# Reading an antibody interface on a cupin

The target is a cupin from Polynucleobacter, possibly one domain of the protein: MNKDRFLQELSRLGYPDPVEVTQPPGGHLDSHTHPFAVRALVVDGYIEIESQDGLRKYEAGDMFELAYEQSHSEAYGPTGVKYLASRKK

The starting binder is an antibody Fv: VH: EVQLVQSGAEVKKPGSSVKVSCKASGGTLYVFTYSWVRQAPGQGLEWMGGYRRIRRTANYAQKFQGRVTITADESTSTAYMELSSLRSEDTAVYYCARMDRFEDYDPGDTEVKHYYWGQGTLVTVSS VL: DIQMTQSPSSLSASVGDRVTITCRASQSIDDDLNWYQQKPGKAPKLLIYDATTLQSGVPSRFSGSGSGTDFTLTISSLQPEDFATYYCQQDDEKYSTFGQGTKLEIK

Structure prediction before any mutation:
């Protein structure tokens, strides 16, 4: 998915414009939740997300989503990850 | 840390155009905005328009619609503001400003905004 | 365009005073409100963004409050270096409007 199509979908679904997120090489976050839903597009590196749906890997061009308060953990690739994240409360 | 360096002062005749540049060093790659703000002598700040990098769109204050054009060159990290049909009341200092919007890595999921201002460019319109 | 009205247009106060400056939007702007300080011959300096978030390096005597249409900048104990003009700014990343400014003189 390219950035233009991602942004078009955000607008259609009532999601705000995204923020730019950068996570460090080989980093990780333990299981947690957010008081918002997330739609995100990976633009560099990769992120692995573990949730009740299993472990998923998202690379540049991949989109991921997290439901409101969905429990998950995150791990980042050897070069880290950069992604555009929109958060809907 | 982002620094914004603007082009030098200009003296213009009424009816001409001016194009001011603003070169940025550093900052986010995708999620930032430029703004152009002017200040006439002894007057307040006046927002003219802005450019959103993520959407690659410019928006203008109604007062300047049709006279101002804001563009950006991503390869040189430079924003431009062109104001046409200049009048003496367009004499002002023209500022570029930039806001970078990103997530602080701190695990609090905190959005952070960093604001930067150029040094200003004096444009004098002399009749 | 949204209109931003500051009050007062000017004021004088003594070192140590508590000072408040208000800003009213012509329609709800949620928390899309910034406060700036500007000294003569200088670019504006951001103090507060998103109504209440203090910019890094800004003294804690500055604070912002409000949401919707009514916003306040407070200086809890005025210092000599706080002589300046203060602006509010509505900014939703697409469009922006500044208030007319408030000139603060120190007695």
């Amino acid at each position: 998915m390219n950035k233009d199509r991602f942004l078009q979908e955000l607008s259609r679904l009532g999601y705000p414009d995204p923020v730019e997120v950068t996570q460090p090489p080989g980093g990780h976050l333990d299981s947690h939740t957010h008081p918002f839903a997330v739609r995100a597009l990976v633009v560099d590196g990769y992120i692995e997300i573990e949730s009740q749906d299993g472990l998923r890997k998202y690379e540049a061009g991949d989109m991921f989503e997290l439901a409101y308060e969905q429990s998950h953990s995150e791990a980042y690739g050897p070069t880290g990850v950069k992604y555009l994240a929109s958060r809907k409360k | 840390e982002v620094q914004l360096v603007q082009s030098g002062a200009e003296v213009k005749k009424p009816g001409s155009s001016v194009k001011v540049s603003c070169k940025a060093s550093g900052g986010t790659l995708y999620v930032f905005t430029y703004s152009w703000v002017r200040q006439a002598p002894g007057q307040g700040l006046e927002w003219m328009g802005g450019y959103r990098r993520i959407r690659r769109t410019a928006n203008y204050a109604q007062k300047f619609q049709g006279r101002v054009t804001i563009t950006a060159d991503e390869s040189t990290s430079t924003a431009y503001m062109e104001l046409s049909s200049l009048r003496s009341e367009d004499t002002a200092v023209y500022y570029c400003a930039r806001m970078d919007r990103f997530e602080d890595y701190d695990p609090g999921d905190t959005e952070v905004k960093h604001y930067y201002w150029g040094q200003g460019t004096l444009v004098t319109v002399s009749s | 365009d949204i209109q931003m009205t500051q009050s007062p247009s000017s004021l004088s106060a003594s070192v140590g005073d508590r000072v408040t400056i208000t800003c009213r939007a012509s329609q709800s702007i949620d928390d899309d409100l910034n406060w700036y300080q500007q000294k003569p011959g200088k670019a504006p300096k951001l103090l507060i963004y998103d109504a209440t978030t203090l910019q890094s390096g800004v003294p804690s005597r500055f604070s912002g409050s409000g949401s919707g249409t009514d916003f306040t900048l407070t200086i809890s104990s005025l210092q000599p270096e706080d002589f300046a003009t203060y602006y509010c700014q509505q900014d939703d990343e697409k469009y922006s409007t500044f208030g007319q400014g408030t000139k603060l003189e120190i007695k």

Binder residues are marked HC (heavy chain) or LC (light chain) and numbered sequentially along each chain. Unmarked residues are the target's.

The site centers on the strand from P18 to Q23, with a helix bearing K3, L7 and S11 on one side and H34, F36 and R87 on the other. Every structure and binding outcome here is computed, not measured. Each step edits the parent, the best design so far.

## The helix and the strand

Problem 1: HC I54, in CDR-H2, packs against L7 and P18. Does HC I54D make a better binder than the parent?

Solution: No, it is predicted to be a far poorer one. No reliable pose emerges, perhaps because this greasy patch cannot accommodate a charge.

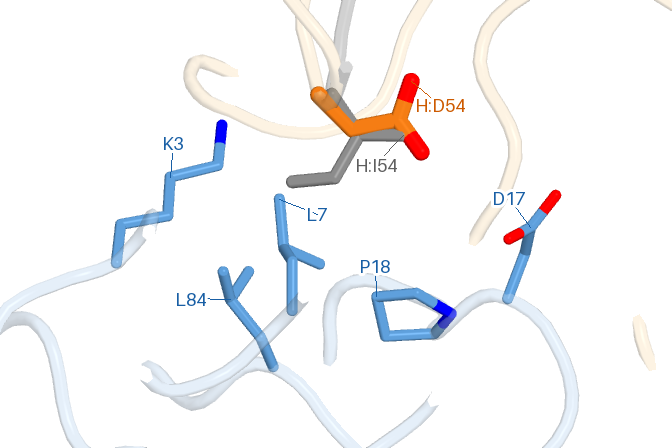
HC I54D near K3, L7, D17 and P18, with the old side chain gray, the new one orange and target residues blue. Throughout, dashed lines are the polar contacts of just the one model drawn; the discussion ignores those that don't recur across predictions.

Problem 2: In CDR-H3, HC F102 grazes V19 and E20, while HC E111 rests on V19. With HC F102K and HC E111Y, is binding tighter or looser?

Solution: Neither; predicted binding is about the same. The lysine only brushes E20 and the tyrosine still covers V19, so little changes.

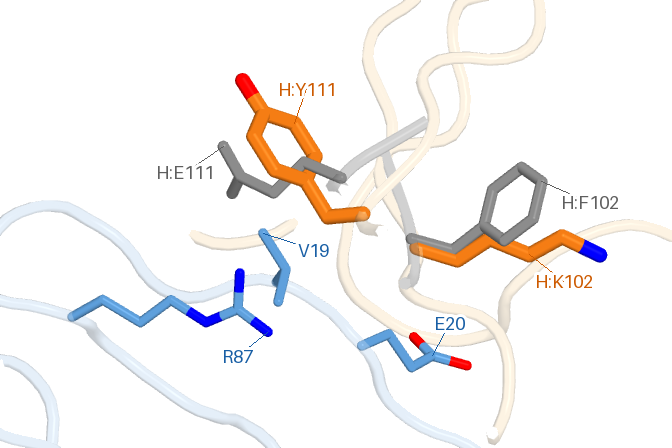
HC F102K and HC E111Y near V19, E20 and R87.

Problem 3: HC I54 touches L7 and P18, and HC Y105, in CDR-H3, lies against Q23 and P24. Do HC I54V and HC Y105Q strengthen binding?

Solution: No, the variant is expected to bind about as well. Valine keeps the hydrophobic contacts, while glutamine makes only glancing ones. HC R53 and HC R56 come near the similarly charged K3.

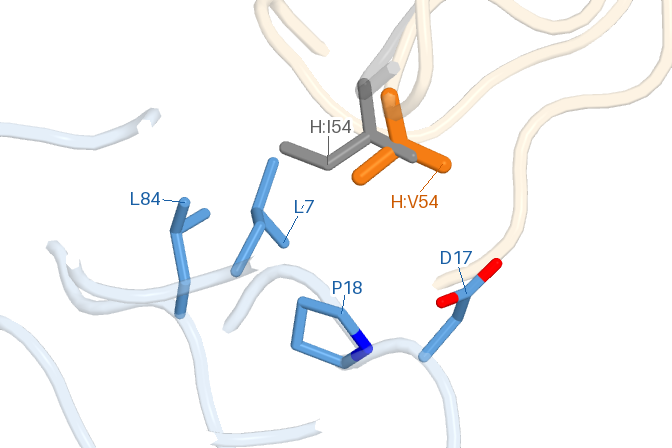
HC I54V near L7, D17, P18 and L84.

Problem 4: Is HC Y105W, which enlarges the ring lying against Q23 and P24, an upgrade?

Solution: No, the prediction is a sideways move. Tryptophan touches the same residues, so its extra surface apparently adds little.

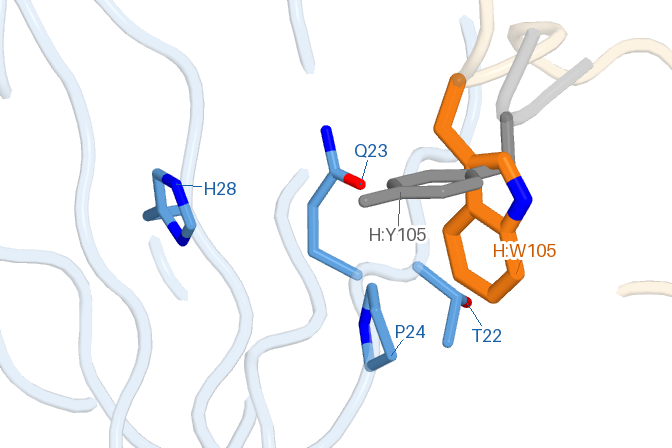
HC Y105W near T22, Q23, P24 and H28.

## Around R87

Problem 5: In CDR-H3, HC E103 pairs its backbone with E20, touches V21 and forms a salt bridge with R87. HC D109 hydrogen-bonds to H34. Do HC E103G and HC D109L make a better binder?

Solution: Yes, it is predicted to be better, and it becomes the parent. Glycine keeps the backbone pairing, and HC E111 takes over the salt bridge. Leucine nestles against F36, A85 and R87, its backbone hydrogen-bonding to R87, while HC Y105 leaves P24. The new hydrophobic packing may help, but neither edit is tested alone.

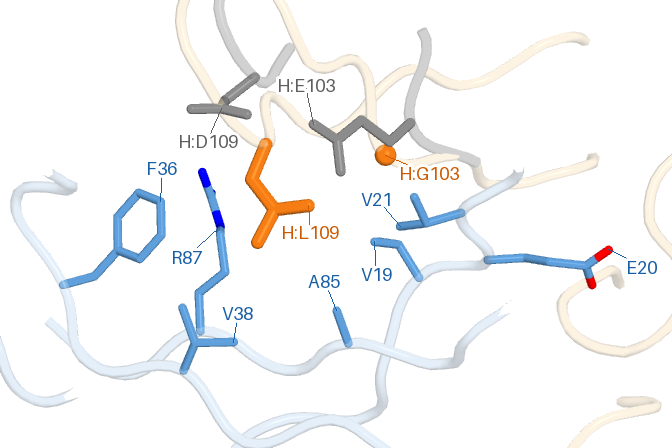
HC E103G and HC D109L near E20, V21, F36, A85 and R87.

Problem 6: HC T28, in CDR-H1, touches E20, and HC L109 sits against F36, A85 and R87. Do HC T28I and HC L109K tighten or loosen binding?

Solution: Neither, by prediction. Isoleucine still touches E20, but lysine finds no lasting contact and the HC E111 salt bridge disappears. The contacts do not explain the tie, which cautions against crediting the leucine for step 5.

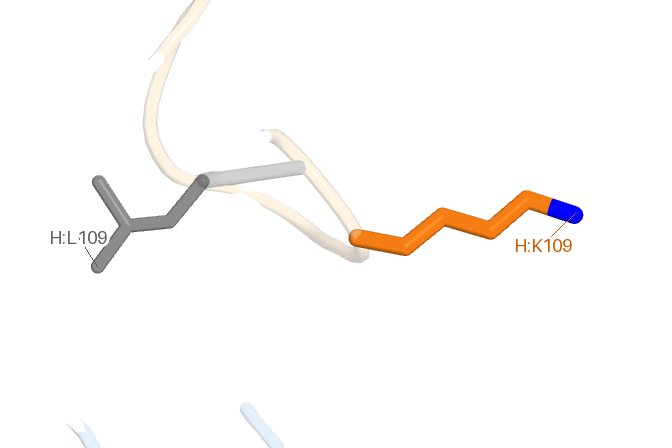
HC L109K, with the old binder laid onto the new pose and no target residue close enough to draw.

## Around E20 and its neighbors

Problem 7: HC T28 touches E20, while HC L29 hydrogen-bonds to E20 through its backbone and contacts K82. Is the variant with HC T28S and HC L29F a stronger binder?

Solution: No, it is modelled as weaker. Serine hydrogen-bonds to E20, but phenylalanine hardly reaches it. HC Y30 loses E20 and HC V31 loses P18, suggesting that the pair unseats CDR-H1.

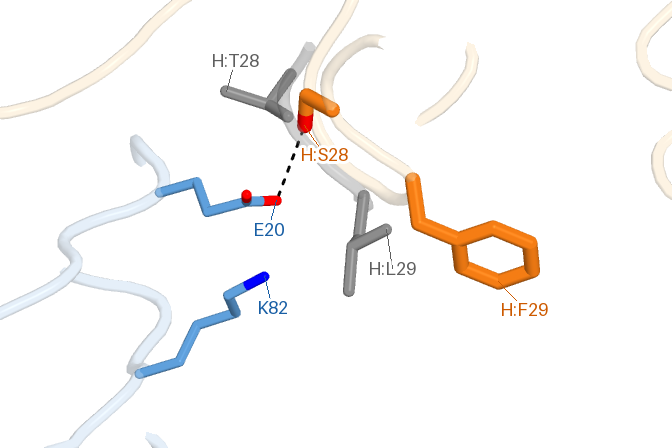
HC T28S and HC L29F near E20 and K82.

Problem 8: HC G103 pairs its backbone with E20, and HC D104 has no persistent contact. Are HC G103I and HC D104L an upgrade?

Solution: Yes, a predicted upgrade, and both are carried forward. Isoleucine covers V19 and V21, and leucine rests on T22. The backbones of HC I103 and HC Y105 now pair with T22, although HC R101 loses its hold on P18 to E20 and nears the like charge of R87. Isoleucine branches close to the backbone and favors extended conformations, which may help the loop lie along the target strand.

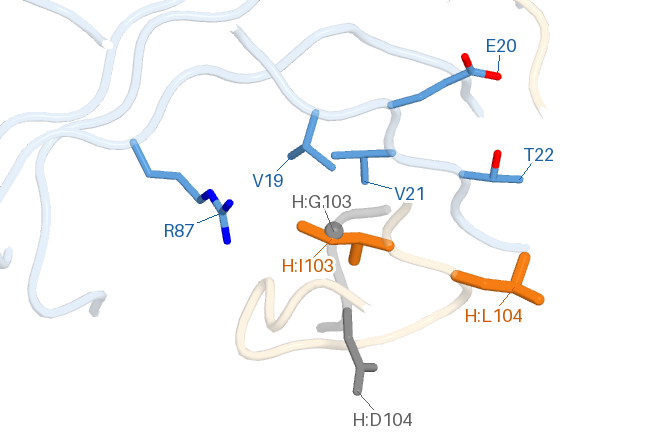
HC G103I and HC D104L near V19, E20, V21, T22 and R87.

Problem 9: HC E111 forms a salt bridge with R87. Does the shorter HC E111D make a better binder?

Solution: No, the two are predicted to be on par. Aspartate keeps the bridge, so either length seems to reach.

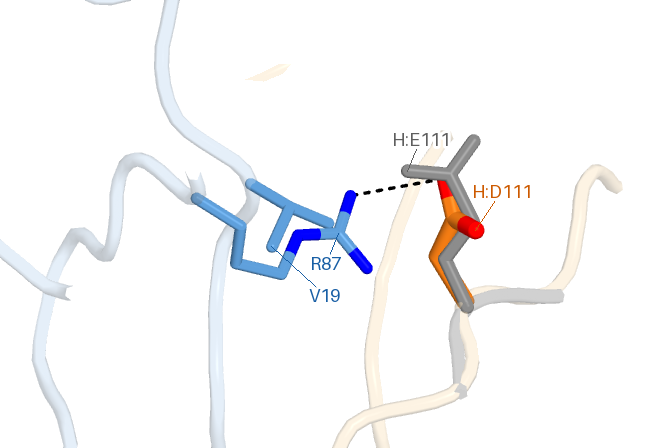
HC E111D near V19 and R87.

Problem 10: HC Y30, in CDR-H1, lies against K3, E20, V43 and L84, and its backbone hydrogen-bonds to E20. Does HC Y30E bind more tightly or more loosely?

Solution: More tightly, by prediction, so it becomes the parent. Glutamate forms a salt bridge with K3. CDR-H1 lets go of E20, while HC I54 gains packing on D17, HC R101 on V19 and HC I103 on R87. The charge pairing and repositioning probably outweigh the lost contacts.

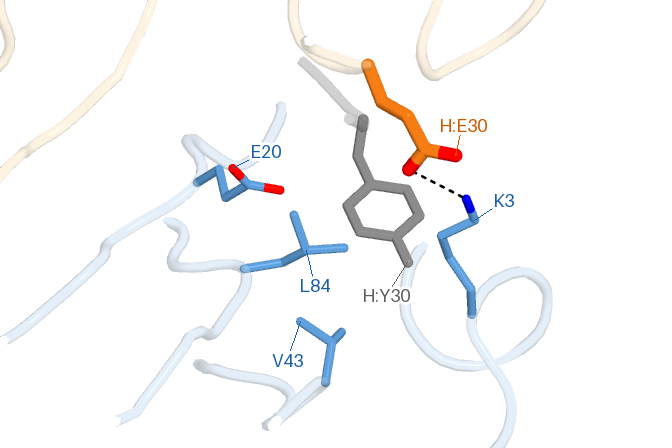
HC Y30E near K3, E20, V43 and L84.

## CDR-H3 along the strand

Problem 11: HC F102 skims V19 and E20, and HC P107 rests on the target's L29. Do HC F102P and HC P107S give a stronger binder?

Solution: No, it is predicted to be much weaker. Both new residues make only faint contact, and HC I103 loses its backbone pairing with E20 and T22 and its packing on R87. A new salt bridge from LC D31 to K89 does not compensate. Adding one proline and removing another probably reshapes the loop.

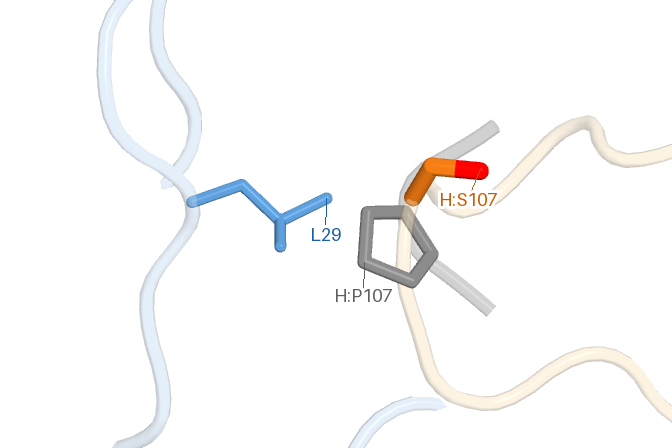
HC P107S near the target's L29.

Problem 12: HC Y105 pairs its backbone with T22 and lies along T22 to P24. The backbone of HC D106 hydrogen-bonds to Q23. Are HC Y105E and HC D106V an upgrade?

Solution: No, they are a large predicted downgrade. Glutamate retains only P24, and valine scarcely meets Q23. HC I103 also leaves R87 and HC L109 leaves V21, suggesting that the pair loosens the loop more widely.

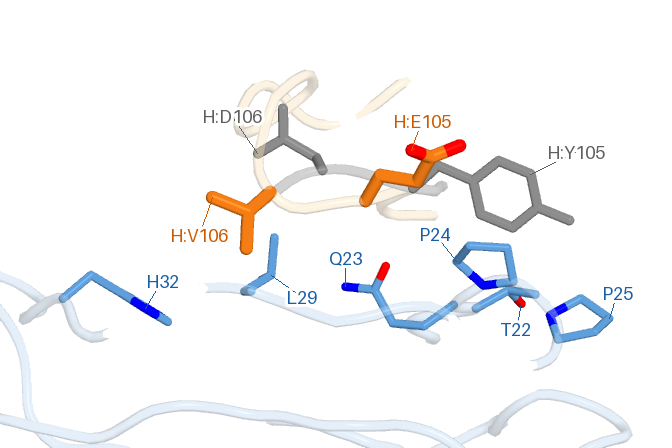
HC Y105E and HC D106V near T22, Q23, P24 and the target's L29.

Problem 13: HC I103 packs against V19, V21 and R87 and pairs with the E20 and T22 backbone. Does HC I103L make a better binder?

Solution: No, a far poorer one is predicted. Leucine keeps the side-chain partners, yet HC positions 103 to 105 all lose T22. New contacts elsewhere, including HC P107 with H32, do not make up for it. Moving the branch away from the backbone probably disturbs the strand pairing.

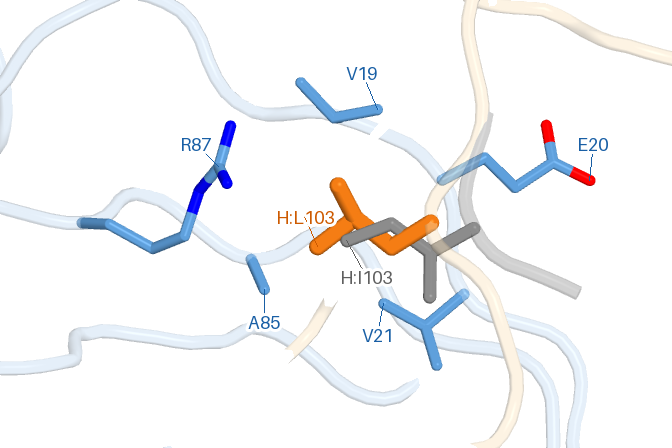
HC I103L near V19, E20, V21 and R87.

Problem 14: HC Y105 lies along T22, Q23 and P24. Does removing its hydroxyl with HC Y105F tighten or loosen binding?

Solution: Neither; it is expected to bind about as well. The packing and the backbone pairing with T22 survive, so the hydroxyl appears dispensable.

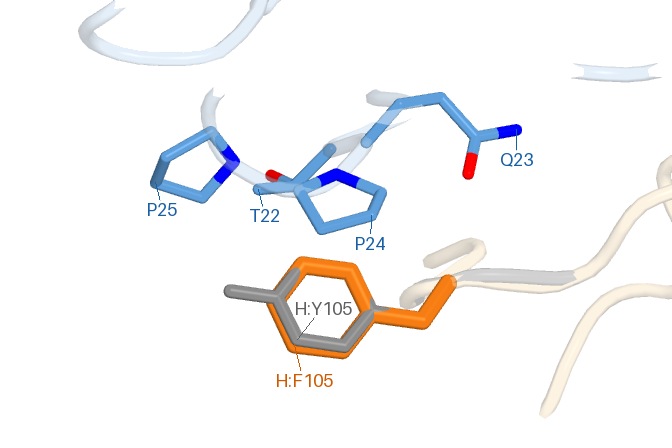
HC Y105F near T22, Q23, P24 and P25.

Problem 15: HC L104 rests on T22. Is HC L104N a stronger binder?

Solution: No, it is computed to be weaker. Asparagine only grazes T22, and HC I103 loses R87. A nonpolar side chain likely covers the threonine better and steadies its neighbor.

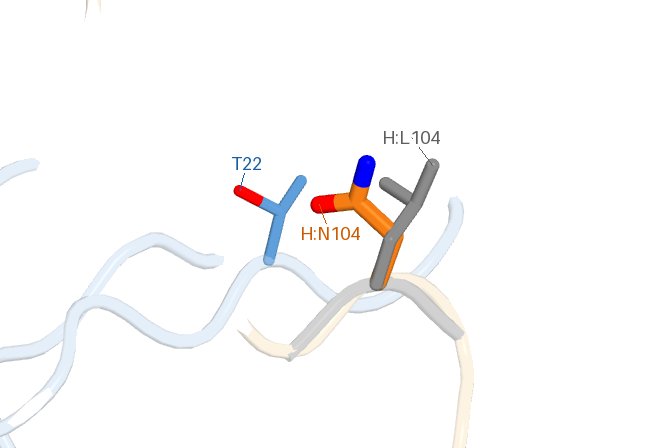
HC L104N near T22.

## The binder's arginines

Problem 16: HC R55, in CDR-H2, packs against L7, hydrogen-bonds to its backbone and to S11, and forms a salt bridge with D17. HC L109 touches V21, H34 and F36. Are HC R55D and HC L109I an upgrade?

Solution: No, the prediction is a downgrade. Aspartate holds no stable contact, and isoleucine keeps only F36 and the backbone bond to R87. CDR-H1 regains E20, but HC I54 loses D17 and HC R101 loses V19. Reversing the charge beside D17 is a plausible cause, though it is not isolated.

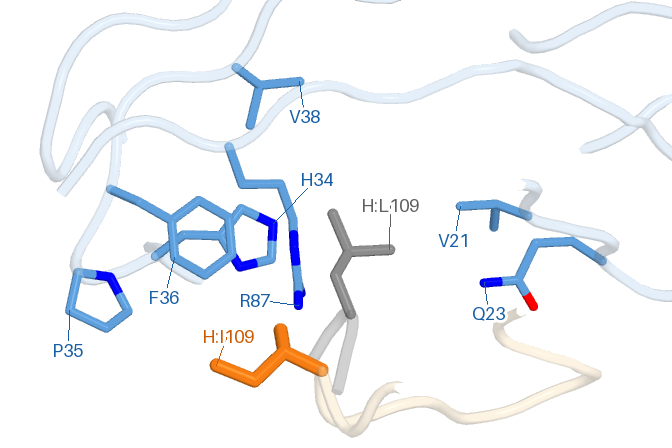
HC L109I near V21, H34, F36 and R87.

Problem 17: HC R101, in CDR-H3, touches V19 near the positive R87, and HC Y105 covers T22 to P24. Do HC R101M and HC Y105A make a better binder?

Solution: No, it is predicted to be poorer. Methionine keeps V19 without the charge, while alanine keeps only the backbone pairing with T22. HC I103 loses R87 and HC D106 loses Q23. The lost packing may outweigh any relief from repulsion.

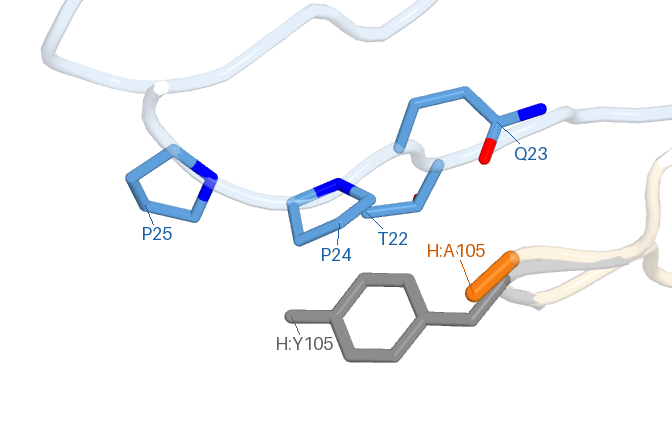
HC Y105A near T22, Q23, P24 and P25.

## The whole interface

The best design comes from step 10 and carries HC Y30E, HC E103I, HC D104L and HC D109L. It has a confidently modelled interface and is predicted to bind far better than the start.

Its sequence is: VH: EVQLVQSGAEVKKPGSSVKVSCKASGGTLEVFTYSWVRQAPGQGLEWMGGYRRIRRTANYAQKFQGRVTITADESTSTAYMELSSLRSEDTAVYYCARMDRFILYDPGLTEVKHYYWGQGTLVTVSS VL: DIQMTQSPSSLSASVGDRVTITCRASQSIDDDLNWYQQKPGKAPKLLIYDATTLQSGVPSRFSGSGSGTDFTLTISSLQPEDFATYYCQQDDEKYSTFGQGTKLEIK

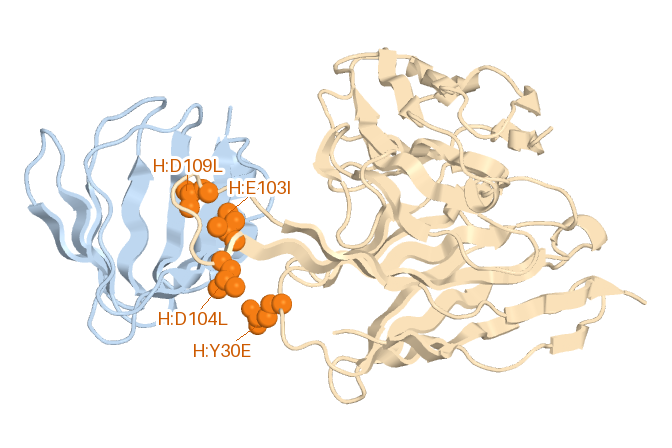
The final complex, with the target pale blue, the binder pale orange and side chains that differ from the start as orange spheres.

## What this target wants

The predictions favor a CDR-H3 that pairs its backbone with E20 and T22. That arrangement does best with isoleucine at HC 103 over V19 and V21, and leucine at HC 104 over T22. Tyrosine and phenylalanine serve equally at HC 105, while HC 109 and HC 111 tolerate some variation.

Toward the helix, they favor a branched hydrophobic residue at HC 54 against L7 and P18, glutamate at HC 30 facing K3, and keeping HC R52 and HC R55 beside D17.

They disfavor aspartate at HC 54, leucine at HC 103 and asparagine at HC 104. Paired edits that move CDR-H3's proline, strip away the packing of HC 105 once it lies along the strand, or reverse the charge at HC 55 also fare poorly, though the blame within each pair is uncertain.